# Redesigning a nanobody against human N-alpha-acetyltransferase 40

The target was human N-alpha-acetyltransferase 40: GRKSSKAKEKKQKRLEERAAMDAVCAKVDAANRLGDPLEAFPVFKKYDRNGLNVSIECKRVSGLEPATVDWAFDLTKTNMQTMYEQSEWGWKDREKREEMTDDRAWYLIAWENSSVPVAFSHFRFDVECGDEVLYCYEVQLESKVRRKGLGKFLIQILQLMANSTQMKKVMLTVFKHNHGAYQFFREALQFEIDDSSPSMSGCCGEDCSYEILSRRTKFGDSHHSHAGGHCGGCCH

The starting nanobody, numbered sequentially along its chain, was: QLQLVESGGGLVQAGGSMRLSCAASGTSYVSLWGWHRQAPGKQRELVAKIIGDSTTYDDSVKGRFTISRDNTKNTVYLQMNSLKVEDTAVYYCAAVTPRFGRRPYWGQGTQVTVSS

Here is the predicted structure of the unmutated complex.
């Protein structure tokens, strides 16, 4: 009777949900199989403004020389250790290095004179709460290249790559006590507080020291927003 | 990705005790643990949280519930004493880590039913 009709509808809905999740994972997997996500965008491989003349490359961590990885870690520690110590995370060399050398890590590296690294971003293509995203783990600049537009340019590249790989948004984490970075992302770059942020989910209340911020791509259709966040990964 | 596995729920008489456990997968460091609950028809509410050695409790459970952690087992506990019918809810553990997307991670939930 009609009970079998309702069971068929429920089974069909489950099949559609699985197909949707498979599509999300396929986009992330395709992005992670790229050789060079910037290959089609050579104009973004150079930044020659405000007294800077740098070249920018995009590589998986496996394509970086060990010395470059060591430089990126040391720069991150120099720039961020105190911020981490002022948070519930604390600073742990081994944990940060493992994060930065995870085989899913991608890097933008800015090179002065093609030989001296001066800035980088660590990012990943991943699934967050059921959405295909570009997640920015780090943006770090040497002091001599700061406040010359390079940081904003690196984030614009992340947005470009998120669009070209059909990710729904660029996501990042920022400490609340890192007032300069918070203002930069929220006001200058108009990132929004993401639905998955601790402040939105109610998990740790007001005691978390950070926010998760995001900026949608054209693929981040508002018709698909999720109140409260569905938090599970599907791609391994 | 961080996975949380809850255990210890079930049926208990009023005045009784129960201990909930939640273990995080792998060797990932968890910086903040929380226990939340959701009673029928109500919003999910924070019950207790622990950051390092610092604990915080909802007023309705102070003196009756104790949150604790075992970092060597990557596990958080909720000891619930002097249980009341009003404590009946689905209890969820939550974890925050500096790795794996940094969003809070949630367990599947475990039912606690307190009968008179």
């Amino acid at each position: 009777g009609r009970k079998s009709s309702k069971a068929k509808e429920k089974k069909q809905k489950r099949l559609e949900e699985r197909a949707a999740m498979d599509a999300v994972c396929a986009k992330v997997d395709a992005a992670n199989r790229l050789g060079d996500p910037l290959e089609a965008f050579p104009v973004f491989k150079k930044y020659d403004r405000n007294g800077l003349n740098v070249s920018i490359e995009c590589k998986r961590v496996s394509g970086l020389e060990p010395a470059t990885v060591d430089w990126a870690f040391d720069l991150t520690k120099t720039n961020m250790q105190t911020m981490y110590e002022q948070s519930e995370w604390g600073w742990k060399d081994r944990e940060k290095r493992e994060e930065m050398t995870d085989d899913r890590a991608w890097y933008l590296i800015a090179w002065e004179n093609s030989s001296v690294p001066v800035a980088f971003s660590h990012f990943r293509f991943d699934v967050e709460c059921g959405d295909e995203v570009l997640y920015c783990y780090e943006v770090q600049l040497e002091s001599k290249v700061r406040r010359k537009g390079l940081g904003k340019f690196l984030i614009q590249i992340l947005q470009l790559m998120a669009n070209s790989t059909q990710m729904k948004k660029v996501m990042l984490t920022v400490f609340k006590h890192n007032h300069g970075a918070y203002q930069f992302f929220r006001e200058a770059l108009q990132f929004e507080i993401d639905d998955s942020s601790p402040s939105m989910s109610g998990c740790c209340g007001e005691d978390c020291s950070y926010e998760i911020l995001s900026r949608r791509t054209k693929f981040g259709d508002s018709h698909h927003s999720h109140a409260g966040g569905h938090c599970g990964g599907c791609c391994h | 990705q961080l996975q949380l596995v809850e255990s210890g729920g079930g049926l208990v008489q009023a005045g009784g005790s129960m201990r909930l456990s939640c273990a995080a997968s792998g060797t990932s460091y968890v910086s903040l643990w929380g226990w939340h609950r959701q009673a029928p028809g109500k919003q999910r509410e924070l019950v207790a949280k622990i950051i390092g050695d610092s604990t915080t409790y909802d007023d309705s459970v102070k003196g009756r519930f104790t949150i604790s952690r075992d970092n060597t087992k990557n596990t958080v506990y909720l000891q619930m004493n002097s249980l009341k019918v009003e404590d009946t809810a689905v209890y969820y553990c939550a974890a925050v880590t500096p790795r794996f997307g940094r969003r809070p991670y949630w367990g599947q939930g475990t039912q606690v039913t307190v009968s008179s």

All structures and outcomes below were computed rather than measured, so they are plausible but untested predictions.

## Step 1

S31F, S54R, G101R and R102G left computed binding about level. The CDR3 arginine effectively moved back one position, keeping its salt bridge to target E99 and now lying against target Y135 and Y137. Binder F31 reached target C208 and Y210, and R54 paired with target D207. However, the nanobody shifted and shed other contacts, perhaps offsetting these gains. The starting design remained the template.

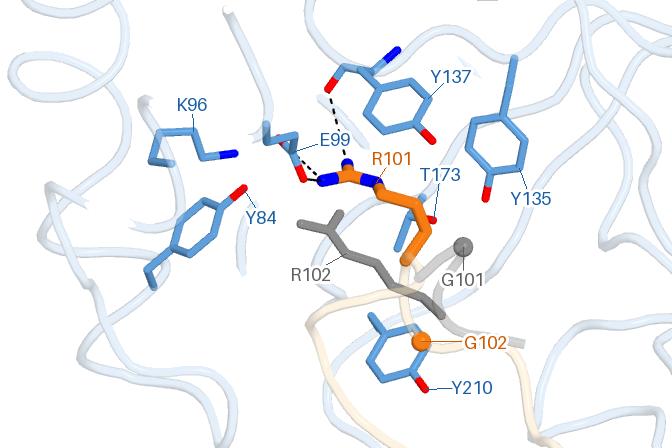
G101R and R102G near target E99, Y135 and Y137, with the old binder overlaid on the new pose, old side chains gray, new ones orange and target residues blue. These views use one predicted model apiece and draw its polar contacts as dashes; the description keeps to bonds found in a majority of the models.

## Step 2

With G52N, V96I, G101R and R102G, predicted binding was much stronger. Binder R101 again lay against target Y135 and Y137 and paired with E99, here also hydrogen bonding to target Y84. In CDR2, N52 bonded to the backbone of target E88, where glycine had made no stable contact. Binder position 96 switched from target Y210 to C203.

The same arginine move had brought no net gain in step 1, so the accompanying replacements probably mattered. All four entered the template.

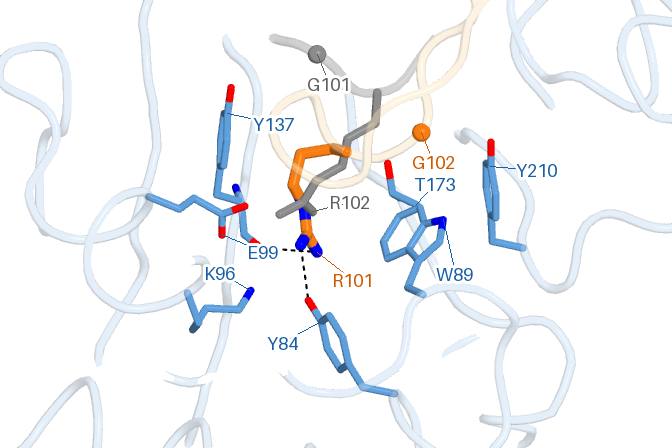
G101R and R102G beside target Y84, E99 and Y137, with the old binder superposed on the new pose.

## Step 3

K49Y, P98R, R99V and P104V were strongly disfavored by the calculation. The nanobody docked differently. Binder positions 49 and 99 lost their salt bridges to target D207 and E95, while R98 found target E128. Where P104 had rested on target P198 and C203, valine met the target's C-terminal tail, apparently a poor exchange.

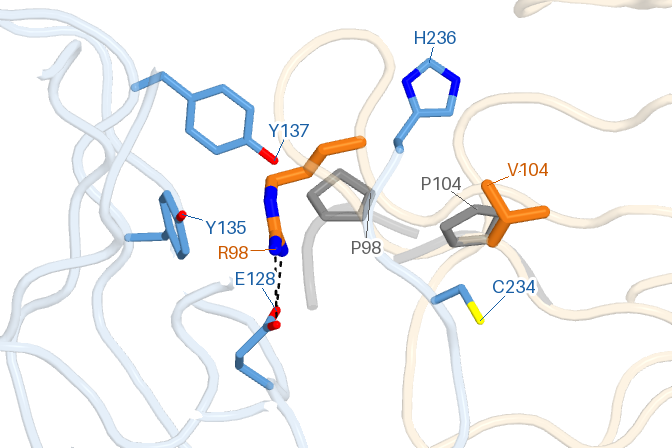
P104V and P98R with target E128, C234 and H236, the old binder overlaid on the new pose.

## Step 4

Computed binding fell sharply with R99N, R103W, P104Y and Y105K. The nanobody could not be placed reliably, so its new contacts were unknown. The replacements removed the arginines paired with target E95 and E128 and the proline against target P198, any of which could have mattered.

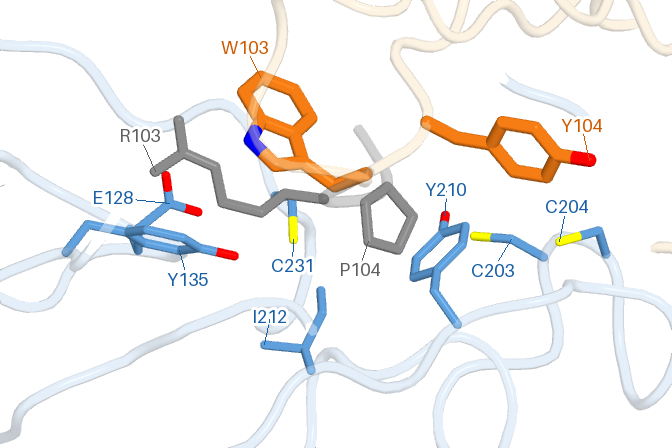
R103W and P104Y, shown with target E128, Y135 and C203.

## Step 5

S31F, L32Y and R99L were predicted to improve binding and were carried forward. In CDR1, S31 had only grazed target W89, whereas phenylalanine lay against target E88, W89, C208 and Y210. Binder Y32 kept leucine's contact with target C204 and added packing and a backbone hydrogen bond at target C203. Fuller coverage of this aromatic, cysteine-rich surface plausibly outweighed losing the salt bridge from R99 to target E95.

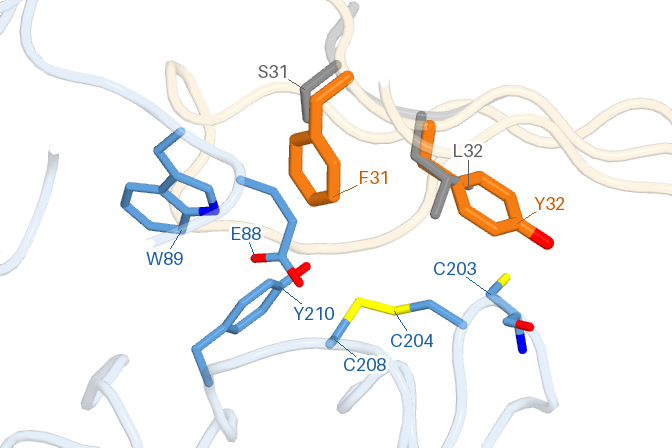
S31F and L32Y among target W89, C203, C204 and Y210.

## Step 6

The variant carrying Y29E, Y32F, G102R and P104S was predicted to bind far worse. Binder E29 paired with target K92 but put a negative charge beside target E95. F32 lacked the hydroxyl that had bonded to target C203, and S104 lost proline's contact with target P198. Although R102 added packing on target W89 and Y210, binder P98 and F31 respectively lost their hold on those rings. No single cause could be separated out.

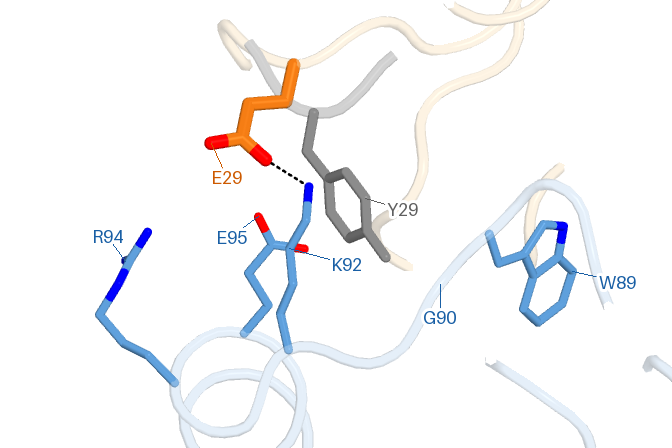
Y29E beside target W89, K92 and E95.

## Step 7

Y29S, T97S, F100S and R101K made little difference to predicted binding, and the template stayed. Like arginine, K101 lay against target Y135 and Y137, though it paired with target E138 instead of E99. This suggested that either long, positive side chain could suit the site. Binder S29 traded tyrosine's contacts for a hydrogen bond to target E95. Binder positions 97 and 100 had no lasting contact before or after.

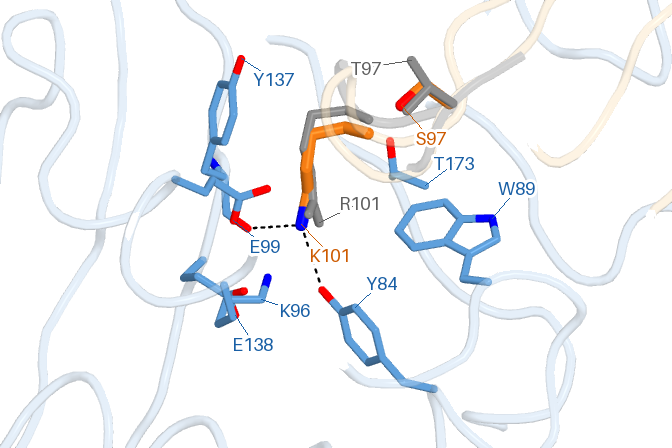
R101K and T97S with target Y84, E99, Y137 and E138.

## Step 8

Predicted binding was much weaker after I51N and P104W. Binder position 51 only skimmed the target with either side chain. W104 still touched target C203 but not P198, and binder I96 also lost target P198. I suspect that the compact, rigid proline both fitted this surface and shaped CDR3, although its replacement was not tested alone.

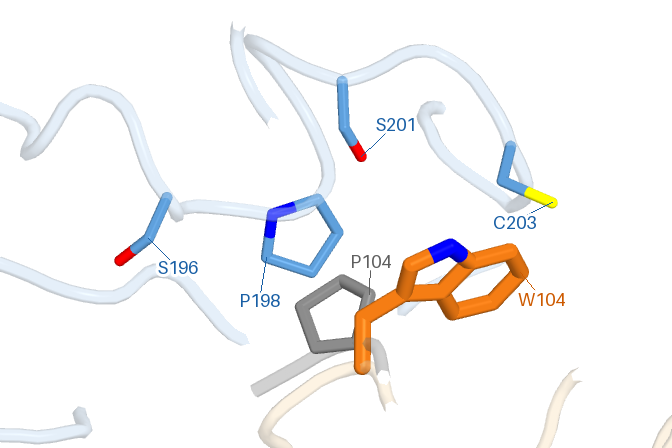
P104W near target P198, S201 and C203.

## Step 9

I96T and R101I were predicted to impair binding severely. No trustworthy pose emerged. In the template, I96 had rested on target P198, and R101 had reached past target Y135 and Y137 to pair with E99. A short, branched, uncharged isoleucine would be unlikely to fill the arginine's role.

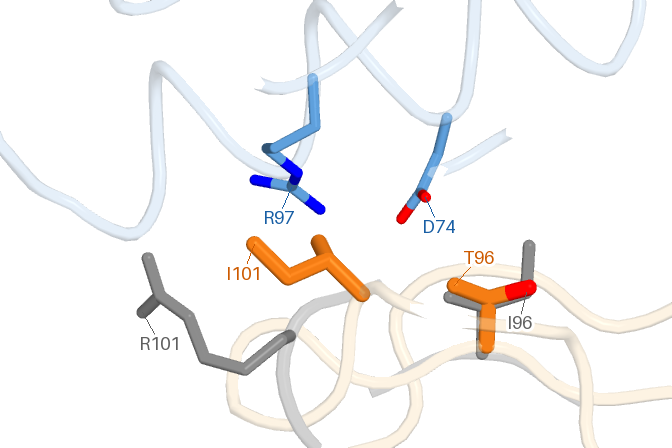
R101I and I96T with target D74 and R97, the old binder superposed on the new pose.

## Step 10

With Y29S and F31P, computed binding went down. Binder P31 merely brushed target E88 and W89 and no longer reached C208 or Y210, while S29 made only faint contact with target K92 and E95. Because Y29S had been tolerated in step 7, losing the phenylalanine ring was the likelier cause.

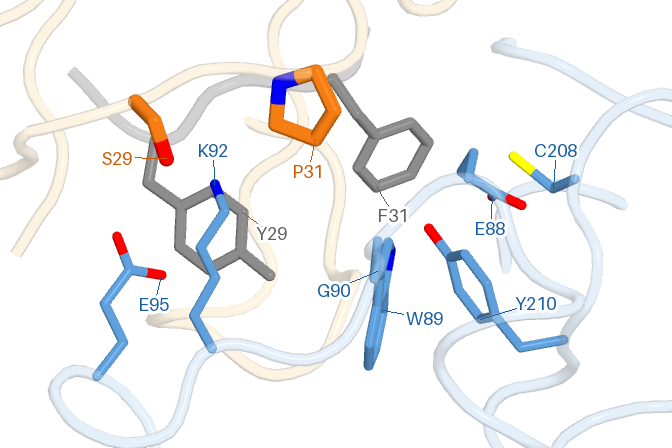
F31P and Y29S near target W89, K92, E95 and Y210.

## Step 11

The calculation strongly disfavored P98L, G102L and P104T. It gave no dependable pose to inspect. Previously the prolines had covered target W89, P198 and C203, and the glycine backbone had bonded to target Y210. Replacing three residues with such distinctive backbone preferences may have disrupted the shape of CDR3.

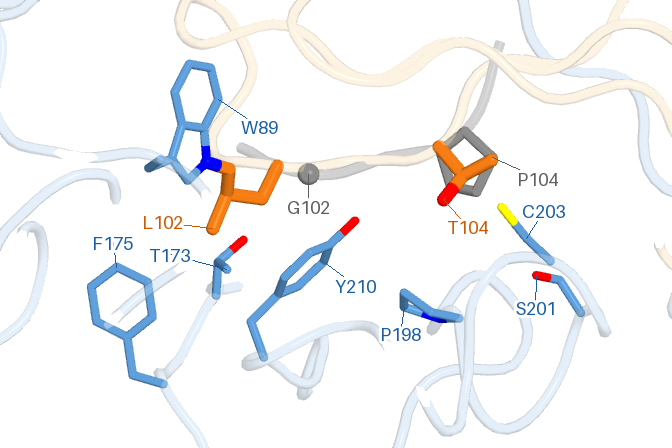
G102L and P104T, shown with target P198, C203 and Y210.

## Step 12

K49I, N52K and P98F left computed binding essentially unchanged and were not kept. Binder F98 extended proline's contact with target W89 to Y84, K92, E95 and K96. Meanwhile, CDR2 gave up its salt bridge to target D207 and its hydrogen bond to target E88. Added packing may have balanced the polar losses.

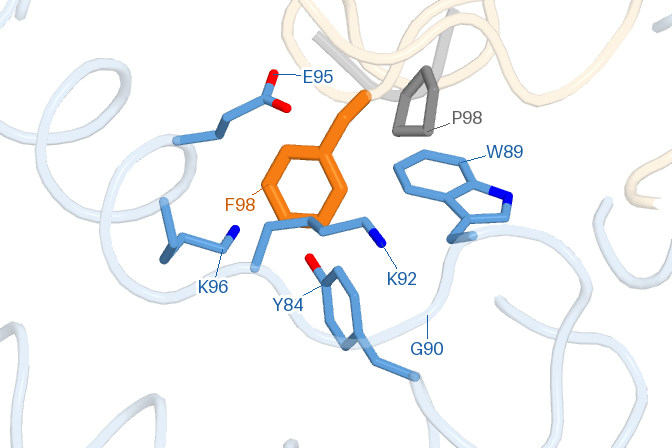
P98F among target Y84, W89, K92 and K96.

## Step 13

Y29S, F31G, I51L and L99S weakened predicted binding. The pose shifted, and neither S29 nor G31 held on to the target, leaving the surface around target W89 without those two CDR1 rings. Binder L51 settled against target E88 and D207, which apparently did not compensate.

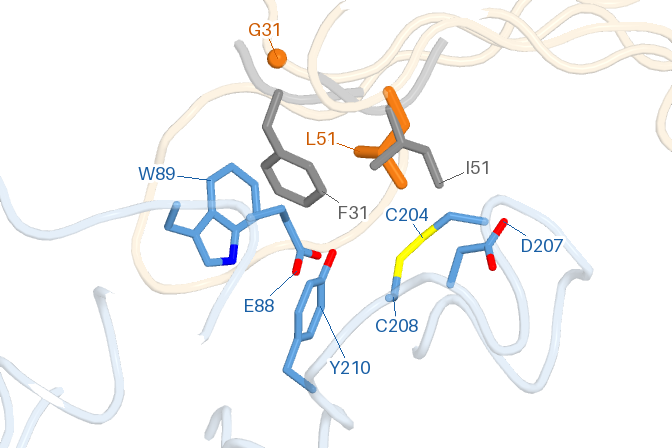
F31G and I51L with target E88, W89, D207 and Y210.

## Step 14

Computed binding dipped slightly with Y29F, F31S, N52G and G102R. Of phenylalanine's partners, S31 retained only target E88, and G52 lost the bond to that residue's backbone. Binder R102 lay against target W89, T173 and Y210 and paired with E99, but R101 lost its own contacts with target W89 and E99. The second arginine thus seemed largely to take over existing interactions.

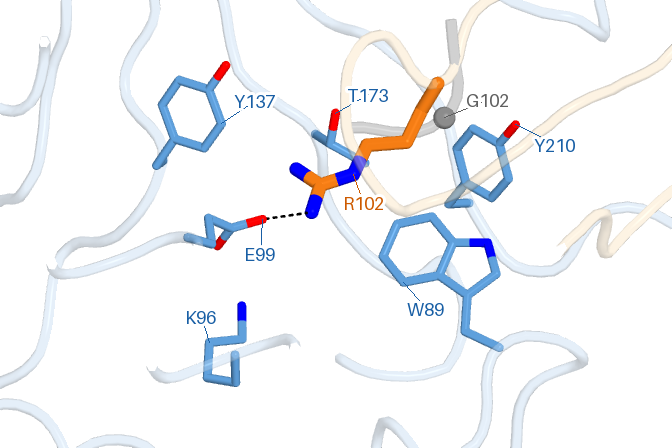
G102R beside target W89, E99, T173 and Y210.

## Step 15

The N52Y, R101W and G102H variant was predicted to bind much worse. Its placement was too uncertain to assign contacts. Tryptophan could not reproduce the salt bridge from R101 to target E99, and two adjacent rings may have crowded the site around target Y137 and T173.

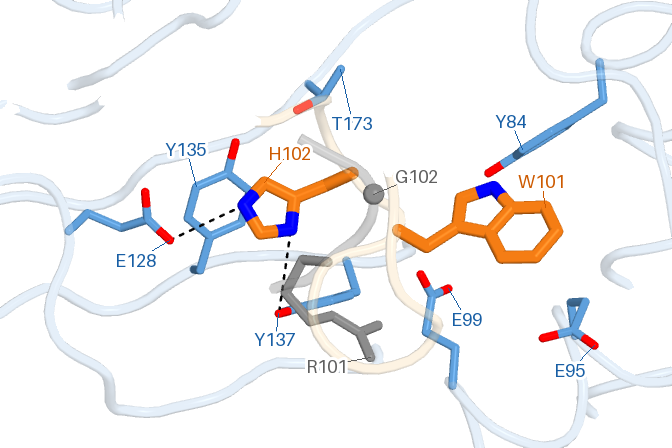
R101W and G102H with target E99, Y137 and T173, the old binder overlaid on the new pose.

## Step 16

W33M and L99S were about neutral in the calculation, so the template was retained. Binder position 33 made no persistent target contact with either residue. L99 had only grazed target E95, so there was probably little for serine to lose.

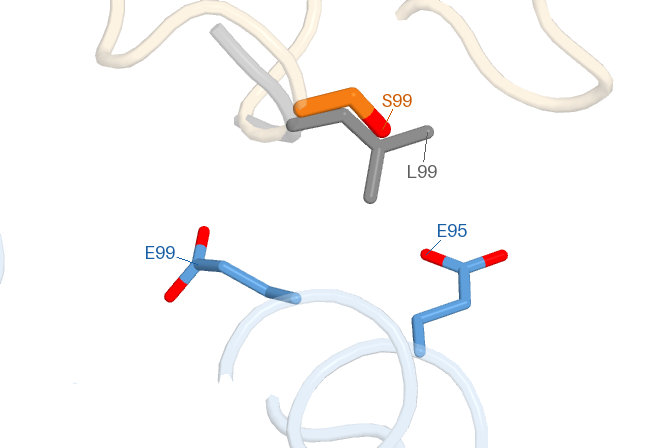
L99S with target E95 and E99.

## Step 17

Computed binding went up with Y29N and T55I, and both joined the template. Binder Y29 had lain on target K92 and E95 and bonded to the W89 backbone. The smaller asparagine instead hydrogen bonded to target E95, and binder L99 now settled against that same glutamate. A neutral hydrogen-bond donor may suit this acidic spot. Binder position 55 had no stable target contact, though an indirect contribution could not be excluded.

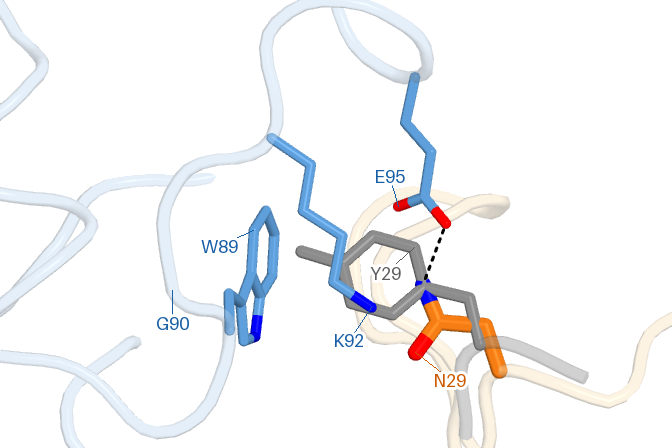
Y29N near target W89, K92 and E95.

## Step 18

Predicted binding held steady with N29S, Y32F and L99S, which were not adopted. Binder F32 kept its packing on target C203 and C204 without the hydrogen bond, suggesting that the hydroxyl was dispensable. Both serines largely let go of target E95, and the contacts did not explain why that cost so little.

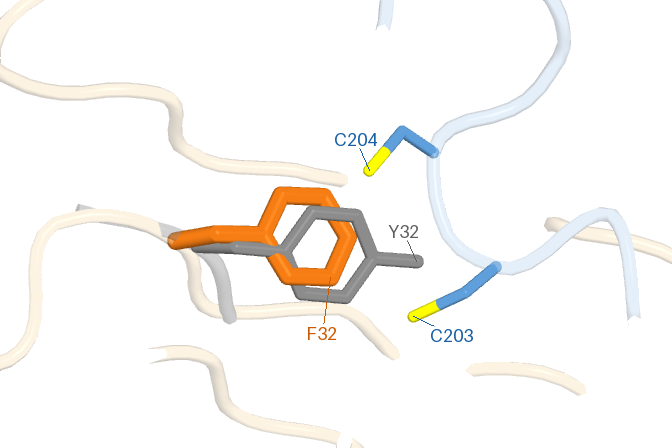
Y32F against target C203 and C204.

## Step 19

N29Y, N52R, R101T and R103S sent computed binding far down. Binder T101 kept the backbone bond to target T173 but lost target Y137 and E99. Both T101 and S103 hydrogen bonded to target E128, where R103 had formed a salt bridge. Binder Y29 lost asparagine's bond to target E95, while R52 gained a salt bridge to target E88. Removing two positive charges from an acidic site was a likely cause of the drop.

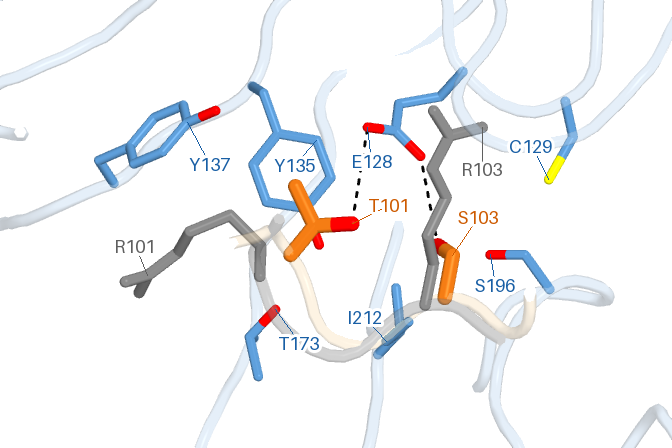
R101T and R103S among target E128, Y135, Y137 and T173.

## The final design and what the target wants

The best design was the template from step 17: QLQLVESGGGLVQAGGSMRLSCAASGTSNVFYWGWHRQAPGKQRELVAKIINDSITYDDSVKGRFTISRDNTKNTVYLQMNSLKVEDTAVYYCAAITPLFRGRPYWGQGTQVTVSS

It carried Y29N, S31F, L32Y, G52N, T55I, V96I, R99L, G101R and R102G. It was predicted to bind far better than the starting nanobody, with a confidently modelled interface.

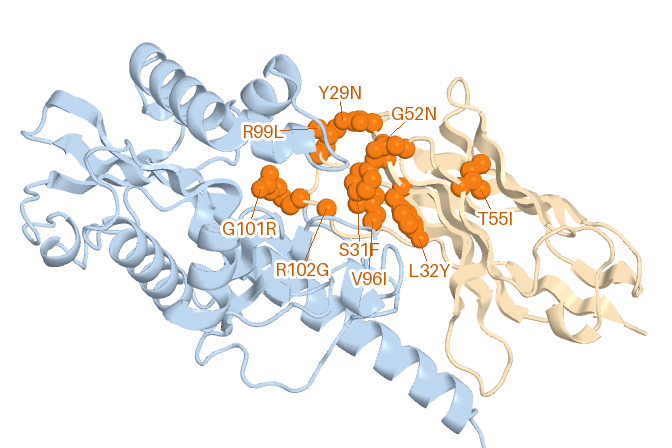
The final complex, with the target pale blue, the binder pale orange and side chains that differ from the start as orange spheres.

Replacements always came in groups, so the preferences at individual positions are inferences. In CDR3, the predictions favored a long, positive side chain at 101, arginine or lysine, lying against target Y135 and Y137 and reaching a glutamate. They also favored G102 with its backbone bonded to target Y210, R103 paired with target E128, and P104 against target P198 and C203.

In CDR1, they favored aromatic rings at 31 and 32, covering target W89 and Y210 and target C203 and C204, respectively. Binder N29, K49 and N52 supplied polar contacts to target E95, D207 and E88, but each was replaceable in some combination, as were the binder's residues at 98 and 99.

The predictions argued against losing the ring at 31, exchanging R101 or R103 for uncharged residues, and replacing P104. Every variant lacking that proline was predicted to bind far worse.